The target is a putative endonuclease from Flavobacteriaceae.

Target sequence: MPYVYILSNPRRTTLYINFTQDIDTCLAAHRAGTESPFTKKYILVHLIYFEPFEKIETAQARARQLKNWHRAWKWNLIMAANPKLRALSTTDAEPSSASQPYTL

Starting nanobody, numbered sequentially along the chain: QVQLAESGGGLVQAGGSLRLSCAASGRNFRNVAMGWFRQAPGKERDFVAGIIAVTGLTYYADSVKGRFTITRDNYKNTLYLQMDSLKPEDTAVYYCKGHFTPEETMIIRRVWGQGTLVTVSS

Predicted starting complex, target first:
């Protein structure tokens, strides 16, 4: 399923906006540092906003639109949906030793 | 947990109208997005319409544009589908789907309703 997603760093000072066909795999790759050198370098691994779509072309167009917004407008959108800027997770599975998905 | 329940399906003549409802129940969750899907006998489940909660942006399948309207009532956590100018090919089981974020876990939940039957006779 296509998604537009927004990642941030722990201090919530920087945004990374992109789209994906598979958000679970994509977020795992960002956390592992294998998806983007930029998100690896700036520790942009916290999901703080997303929008689901049925077509990848629609998600791609939306991501391009959001990237072009003023910085303040991006933050206002995110805070309207996630006022406390809490990190989101897409999985319910525990790690092997504890076998639980992470919550924030 | 979050649960979805559709209602408002039934039998209607071609050219008629129906309004479907989808009630979201549960505690301490944020609605991210909701949508309607339909499955006709012998066919795959197809997208009908969707709405992004925070922006109000709506998306429609080409086959329903101008005839169907998706809306949402934030106070009741209820999604609506107003279906006008109904055609026999609109006959299907209509499903509600939602993306929700429980405040306790912040784990995204993808939830389906049980479906409601819409039959459009000629």

Nothing here was tested at the bench: the structures and all effects on binding are a model's predictions.

Round 1 makes two edits in the binder's CDR2, Ala53→Val and Thr55→Ser. Ala53 has no lasting contact with the target, while Thr55 grazes target Tyr49, Glu51, Arg62 and Leu77. The pair comes out ahead in the prediction and becomes the current lead. Val53 still makes no steady contact, and Ser55 grazes the same patch except Tyr49. Binder Leu57 now meets target Phe53, and binder Tyr59 trades its contact with target Thr58 for a hydrogen bond to the backbone of Pro52. The loop may have settled differently, though neither edit can be credited alone.

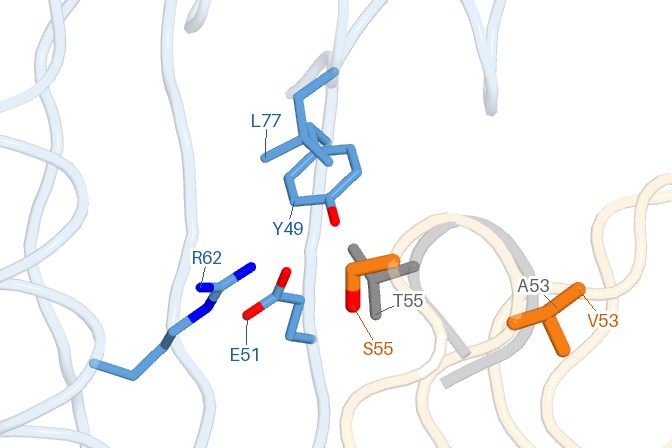
Thr55→Ser and Ala53→Val near target Tyr49, Glu51, Arg62 and Leu77, with old side chains in gray, new ones in orange and target residues in blue. Here and below, any dashes link polar atoms that lie close in one sampled model; the text goes by what most predictions agree on, which may be fewer bonds.

Round 2 combines Ser55→Thr with Glu103→Asp in CDR3. Ser55 lies lightly against the target, whereas Glu103 holds target Arg86 through a salt bridge and a backbone hydrogen bond. Predicted binding is greatly impaired, and the model cannot place the binder reliably. The starting design accommodated Thr55, so suspicion falls on aspartate, which keeps the charge but has less reach.

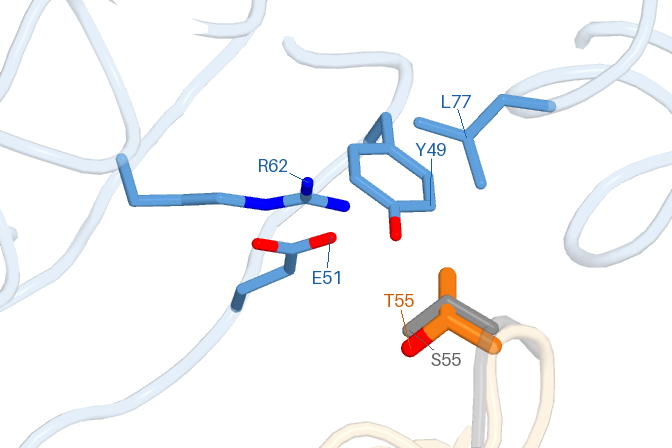
Ser55→Thr with target Tyr49, Glu51, Arg62 and Leu77.

Round 3 tries Tyr59→Leu in CDR2 and Thr105→Ile in CDR3. Tyr59 rests on target Phe53 and hydrogen-bonds to the Pro52 backbone, while Thr105 has no steady partner. This variant falls far behind in the prediction, with no trustworthy arrangement of the complex. Leucine lacks tyrosine's length and hydroxyl, which may matter, but Ile105 could equally be responsible.

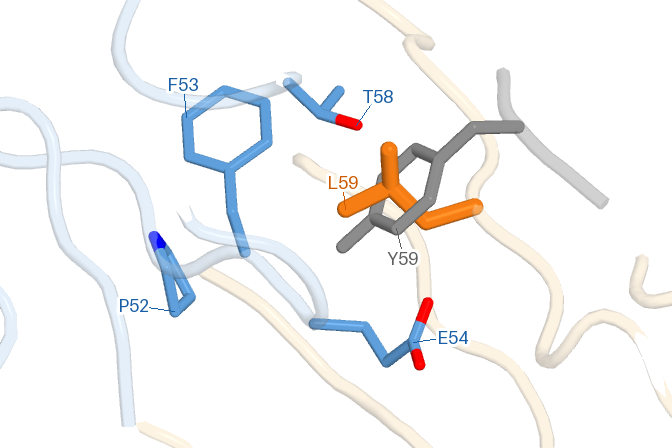
Tyr59→Leu with target Pro52, Phe53, Glu54 and Thr58.

In round 4, Ser55→Thr is paired with Ile107→Leu. Ser55 brushes target Glu51, Arg62 and Leu77, and Ile107, in CDR3, touches target Asp92. The edits are predicted to impair binding. Thr55 keeps the same light contacts and Leu107 spreads along target Ser89 through Asp92, but the CDR2 contacts gained in round 1 revert, and framework Phe37 leaves target Glu54. Those losses may outweigh the leucine's wider footprint.

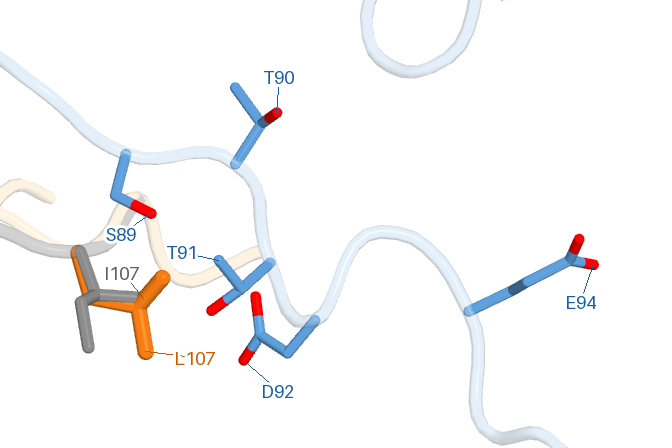
Ile107→Leu with target Ser89, Thr90, Thr91, Asp92 and Glu94.

Round 5 brings Asn31→Ala in CDR1 and Val54→Ala in CDR2. Asn31 makes no steady contact, and Val54 presses against target Tyr49, Ala80 and Ala81. Binding is predicted to improve, making this the current lead. Ala31 also stays clear of the target, Ala54 only skims the valine's partners and Leu77, and binder Ile108 loses target Leu88. The contacts do not explain the gain, although a smaller residue at 54 might ease crowding against the target helix.

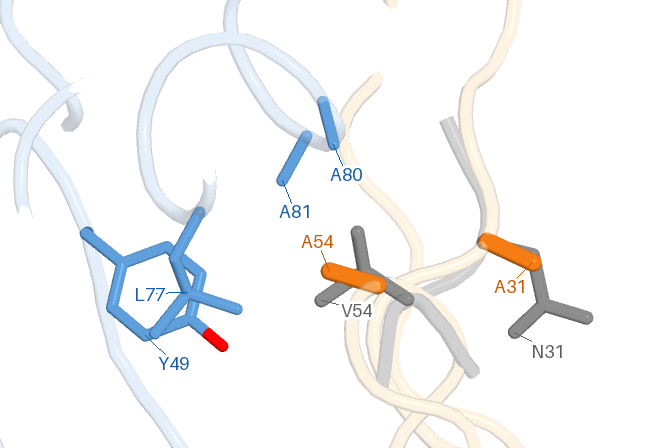
Val54→Ala and Asn31→Ala with target Tyr49, Leu77, Ala80 and Ala81.

Round 6 edits neighbours in CDR3, Thr101→Ile and Pro102→Asp. Thr101 sits against target Leu88, and Pro102 has no regular partner. The variant moves ahead in the prediction and takes over as the current lead. Ile101 keeps the Leu88 contact, while Asp102 makes none. Binder Ile108 regains Leu88, binder Arg30 reaches target Ala81, and Tyr59 returns to target Thr58 as the round 1 CDR2 contacts lapse. Isoleucine plausibly suits a leucine partner better than polar threonine does, though removing the proline could also help the loop.

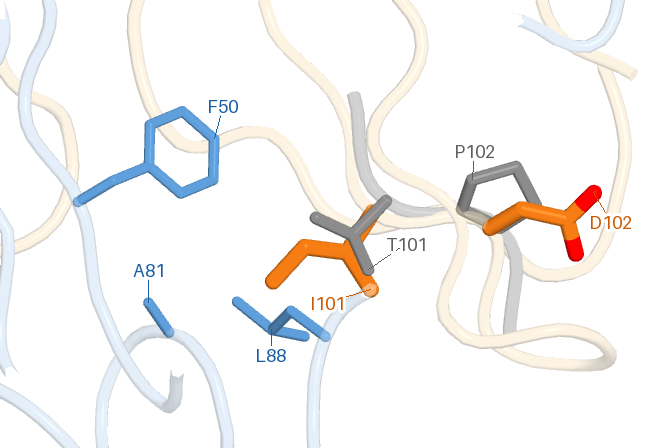
Thr101→Ile and Pro102→Asp with target Phe50, Ala81 and Leu88.

Round 7 introduces Val32→Met in CDR1 and Tyr59→Met. Val32 leans on target Phe50, and Tyr59 on target Phe53 and Thr58. The prediction is essentially level, so the current lead stays. Met32 extends to target Tyr49 and Ala81 as well, while Met59 keeps only Phe53. Either both flexible side chains are acceptable substitutes, or a gain offsets a loss.

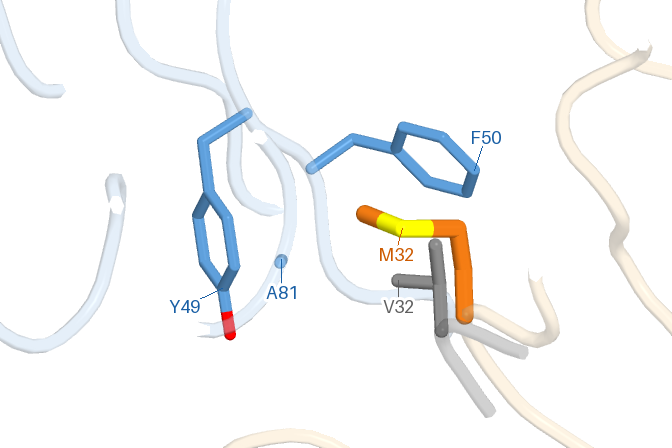
Val32→Met with target Tyr49, Phe50 and Ala81.

Round 8 tests Tyr59→Thr and Ile108→Asn. Tyr59 covers target Phe53 and Thr58. Ile108, in CDR3, nestles against target Phe50, Leu88 and Ser89, and forms a backbone-to-backbone hydrogen bond with Ser89. The pair comes out behind in the prediction. Thr59 retains only Phe53, and Asn108 keeps Phe50 and the backbone bond but loses the other packing. The binder shifts, and its His99 loses both target Phe50 and a hydrogen bond to Tyr3. A polar amide is probably ill suited to this hydrophobic patch.

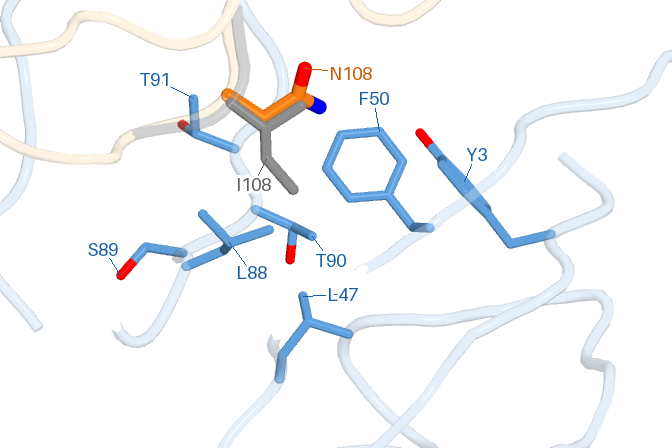
Ile108→Asn with target Tyr3, Leu47, Phe50, Leu88, Ser89, Thr90 and Thr91.

The edits of round 9 are Ile52→Glu in CDR2 and Ile101→Trp. These isoleucines contact target Glu51 and Leu88, respectively. Predicted binding suffers badly, and no dependable binding geometry emerges. Glu52 would put a negative charge beside another, and tryptophan may be too bulky for the space by Leu88. Either could suffice.

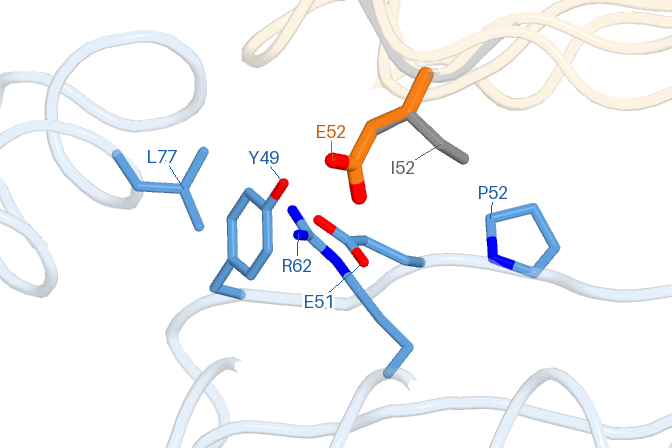
Ile52→Glu, laid onto the earlier design's pose, with target Tyr49, Glu51, Pro52, Arg62 and Leu77.

Round 10 joins Val32→Glu to Ile52→Trp, replacing residues that rest on target Phe50 and Glu51. The variant trails the current lead in the prediction. Glu32 still meets Phe50, and Trp52 spans target Glu51, Pro52 and Phe53, hydrogen-bonding to the Pro52 backbone. Meanwhile, binder Arg30 swaps its packing for a hydrogen bond to the target Ala81 backbone, and binder Leu57 leaves target Arg62. Placing a charge against an aromatic ring, or displacing neighbours, may cost more than the tryptophan adds.

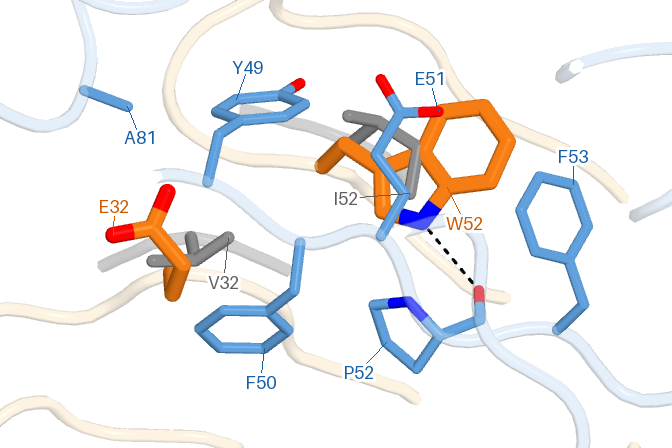
Ile52→Trp and Val32→Glu with target Tyr49, Phe50, Glu51, Pro52, Phe53 and Ala81.

Round 11 makes Ile107→Gly and Ile108→Phe. Ile107 now lies against target Thr91, and Ile108 against target Phe50, Leu88 and Ser89. The edits are predicted to impair binding severely. Gly107 merely brushes Ser89. Phe108 preserves the backbone bond and Phe50 contact, but reaches target Ile23, Leu47 and Thr90 in place of Leu88. Glycine likely loosens this stretch of CDR3, and the ring may not fit where isoleucine did.

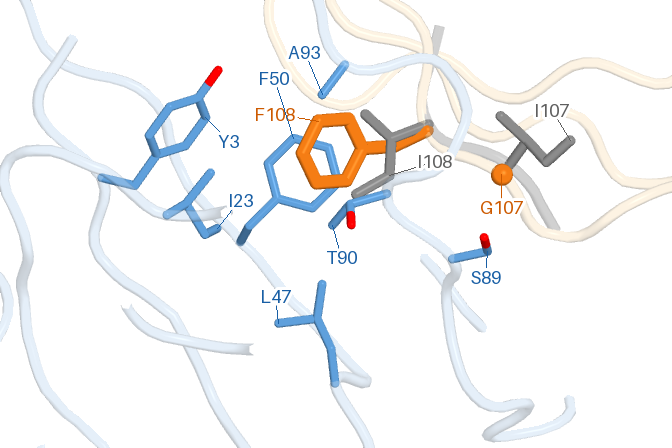
Ile108→Phe and Ile107→Gly with target Tyr3, Ile23, Leu47, Phe50, Ser89, Thr90 and Ala93.

Round 12 pairs Ser55→Asn with Arg109→Asn in CDR3. Ser55 skims target Arg62 and Leu77, and Arg109 has no persistent contact. In the prediction, this variant comes out behind. Asn55 settles more firmly against Leu77, while Asn109 stays away from the target. An amide pressed onto leucine could be unfavorable, but the contacts offer no clear explanation.

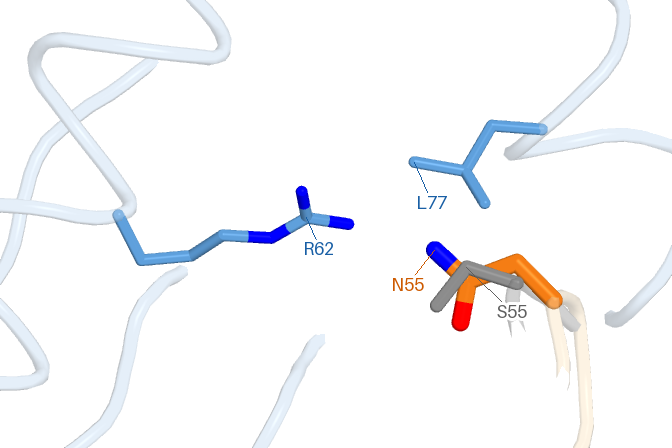
Ser55→Asn with target Arg62 and Leu77.

For round 13, the edits are Arg30→Ala in CDR1 and Tyr59→Glu. Arg30 lies across target Ala81 and Pro83, and Tyr59 across target Phe53 and Thr58. Predicted binding is about unchanged, and neither edit is kept. Ala30 only grazes Ala81. Glu59 retains both partners and hydrogen-bonds to target Thr58 and the backbones of Glu54 and Lys55, while binder Asp62 forms a salt bridge with Lys55. These polar bonds may do little more than repay the cost of shedding water and losing the ring.

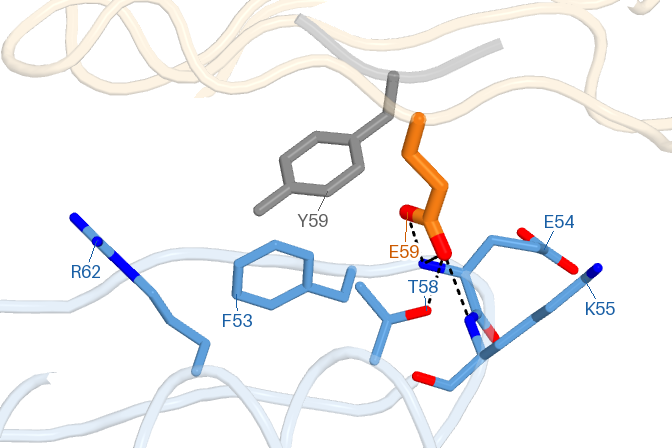
Tyr59→Glu with target Phe53, Glu54, Lys55, Thr58 and Arg62.

Round 14 applies Ala54→Lys and, in CDR3, Met106→Asn. Ala54 lightly touches target Tyr49, Leu77 and Ala80. Met106 lies on target Arg86 and Leu88, with its backbone hydrogen-bonded to that of Ser89. The prediction puts the pair behind. Lys54 meets target Ala80 and Ala81, and Asn106 keeps methionine's partners, but binder Glu103 loses its backbone bond to Arg86 and Phe37 leaves target Glu54. Both edits put polar groups against largely nonpolar surfaces, a likely penalty.

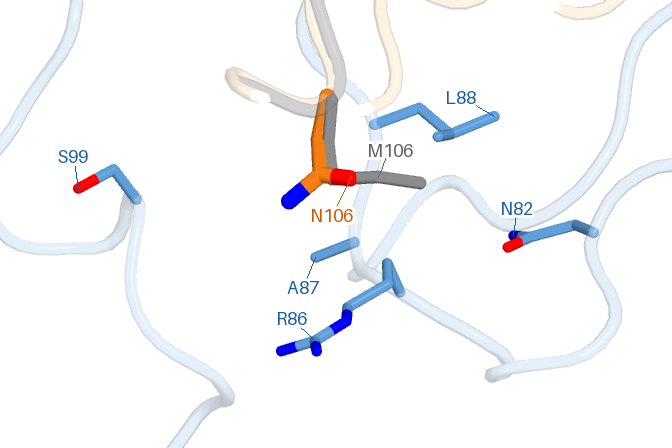
Met106→Asn with target Asn82, Arg86, Ala87, Leu88 and Ser99.

Round 15 replaces two arginines, with Arg30→Ile and Arg110→Lys. Arg30 contacts target Ala81 and Pro83, while Arg110, in CDR3, by now only brushes target Tyr3. The variant draws level in the prediction, leaving the current lead in place. Ile30 keeps Ala81, and Lys110 brushes Tyr3 as before. Neither position seems to need arginine specifically.

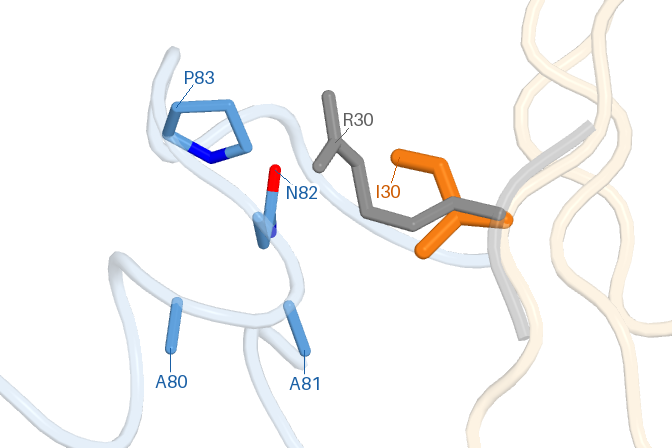
Arg30→Ile with target Ala80, Ala81, Asn82 and Pro83.

Round 16 alters CDR1 through Val32→Thr and Ala33→Glu. Val32 sits on target Phe50, and Ala33 on target Pro52. A large loss of binding is predicted. Both new residues keep those partners, and only binder Arg30's contact with target Ala81 disappears, so contacts alone say little. More plausibly, a hydroxyl and especially a carboxylate are costly to bury against these nonpolar rings.

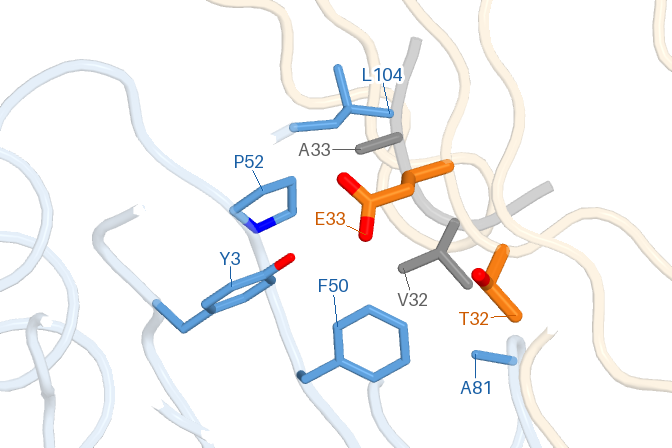
Ala33→Glu and Val32→Thr with target Tyr3, Phe50, Pro52, Ala81 and Leu104.

Round 17 combines Tyr59→Pro with Ile101→Ser. Tyr59 contacts target Phe53 and Thr58, and Ile101 contacts target Leu88. Together the edits are predicted to impair binding. Pro59 has no steady partner, and Ser101 scarcely reaches Leu88. Hydrophobic packing thins at both sites, which likely outweighs the small gains made by binder Ala54 and Glu104.

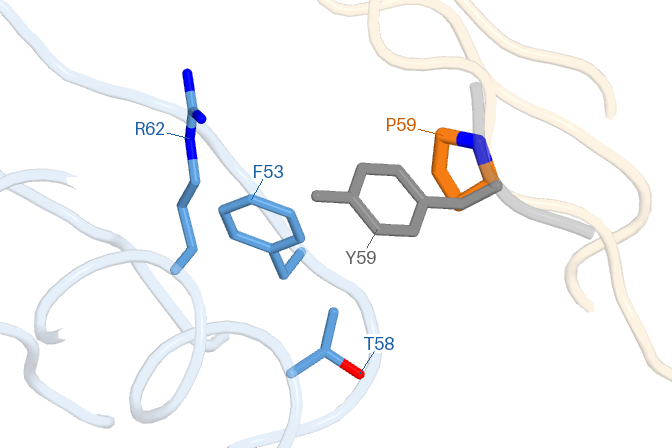
Tyr59→Pro with target Phe53, Thr58 and Arg62.

In round 18 come Arg30→Leu and Ser55→Ala. Arg30 rests on target Ala81 and Pro83, and Ser55 grazes target Arg62 and Leu77. The prediction hardly moves, and the current lead is retained. Leu30 touches its partners only faintly, Ala55 stays in light contact, and binder Ala54 draws closer to target Ala80 and Ala81. The serine hydroxyl appears dispensable, as does the charge at 30.

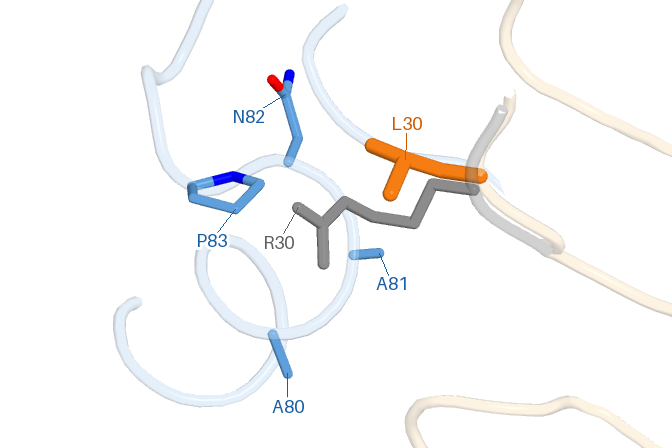
Arg30→Leu with target Ala80, Ala81, Asn82 and Pro83.

Round 19 makes Leu57→Met in CDR2 and Ile108→Pro. Leu57 leans on target Arg62, while Ile108 contacts target Phe50 and Leu88 and bonds to the Ser89 backbone. This variant comes out behind in the prediction. Met57 keeps Arg62, and Pro108 touches target Phe50, Leu88 and Leu104, but the Ser89 bond vanishes, along with binder His99's bond to target Tyr3. Proline has no backbone NH to donate, making it the likelier cause.

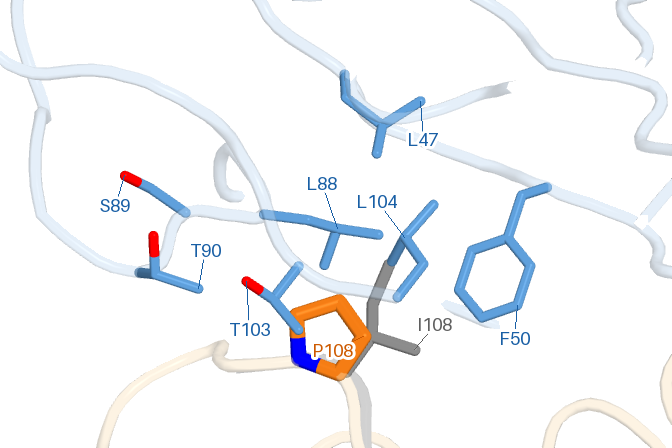
Ile108→Pro with target Leu47, Phe50, Leu88, Ser89, Thr90, Thr103 and Leu104.

The best design overall is the one from round 6, carrying Asn31→Ala, Ala53→Val, Val54→Ala, Thr55→Ser, Thr101→Ile and Pro102→Asp. It comes out far ahead of the starting nanobody in the prediction, and its interface is modelled with confidence.

Final sequence: QVQLAESGGGLVQAGGSLRLSCAASGRNFRAVAMGWFRQAPGKERDFVAGIIVASGLTYYADSVKGRFTITRDNYKNTLYLQMDSLKPEDTAVYYCKGHFIDEETMIIRRVWGQGTLVTVSS

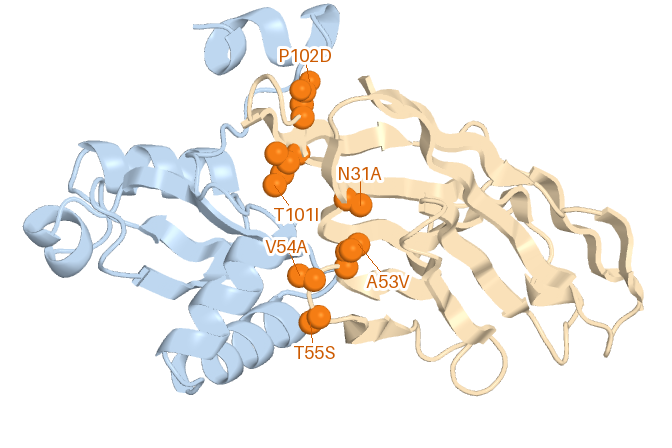
The whole final complex, with the target in pale blue, the binder in pale orange and side chains that differ from the start as orange spheres.

Since every round changes two residues, lessons about single positions remain inferences. The predictions favor a binder that covers target Phe50, Pro52 and Leu88 with well-fitted, largely nonpolar side chains: valine or methionine at binder position 32, alanine at 33, isoleucine at 101 and 108, and methionine at 106. They favor keeping the backbone bonds from binder 106 and 108 to target Ser89, supported by Ile107, along with Glu103 at target Arg86. Binder His99 at target Tyr3 and framework Phe37 and Phe47 at target Glu54 also carry the modelled interface, though none was edited.

In CDR2, the predictions favor isoleucine at 52, small residues at 54 and 55, and a side chain at 59 long enough to lie along target Phe53, such as tyrosine, methionine or glutamate. Binder position 30 is permissive. They disfavor designs with acidic residues at 32, 33 or 52, large aromatics at 52, 101 or 108, polar substitutions around target Leu88, and glycine or proline in the stretch that pairs with target Ser89. Extra contacts alone are not enough, and the predictions favor those whose size and polarity match the surface they cover.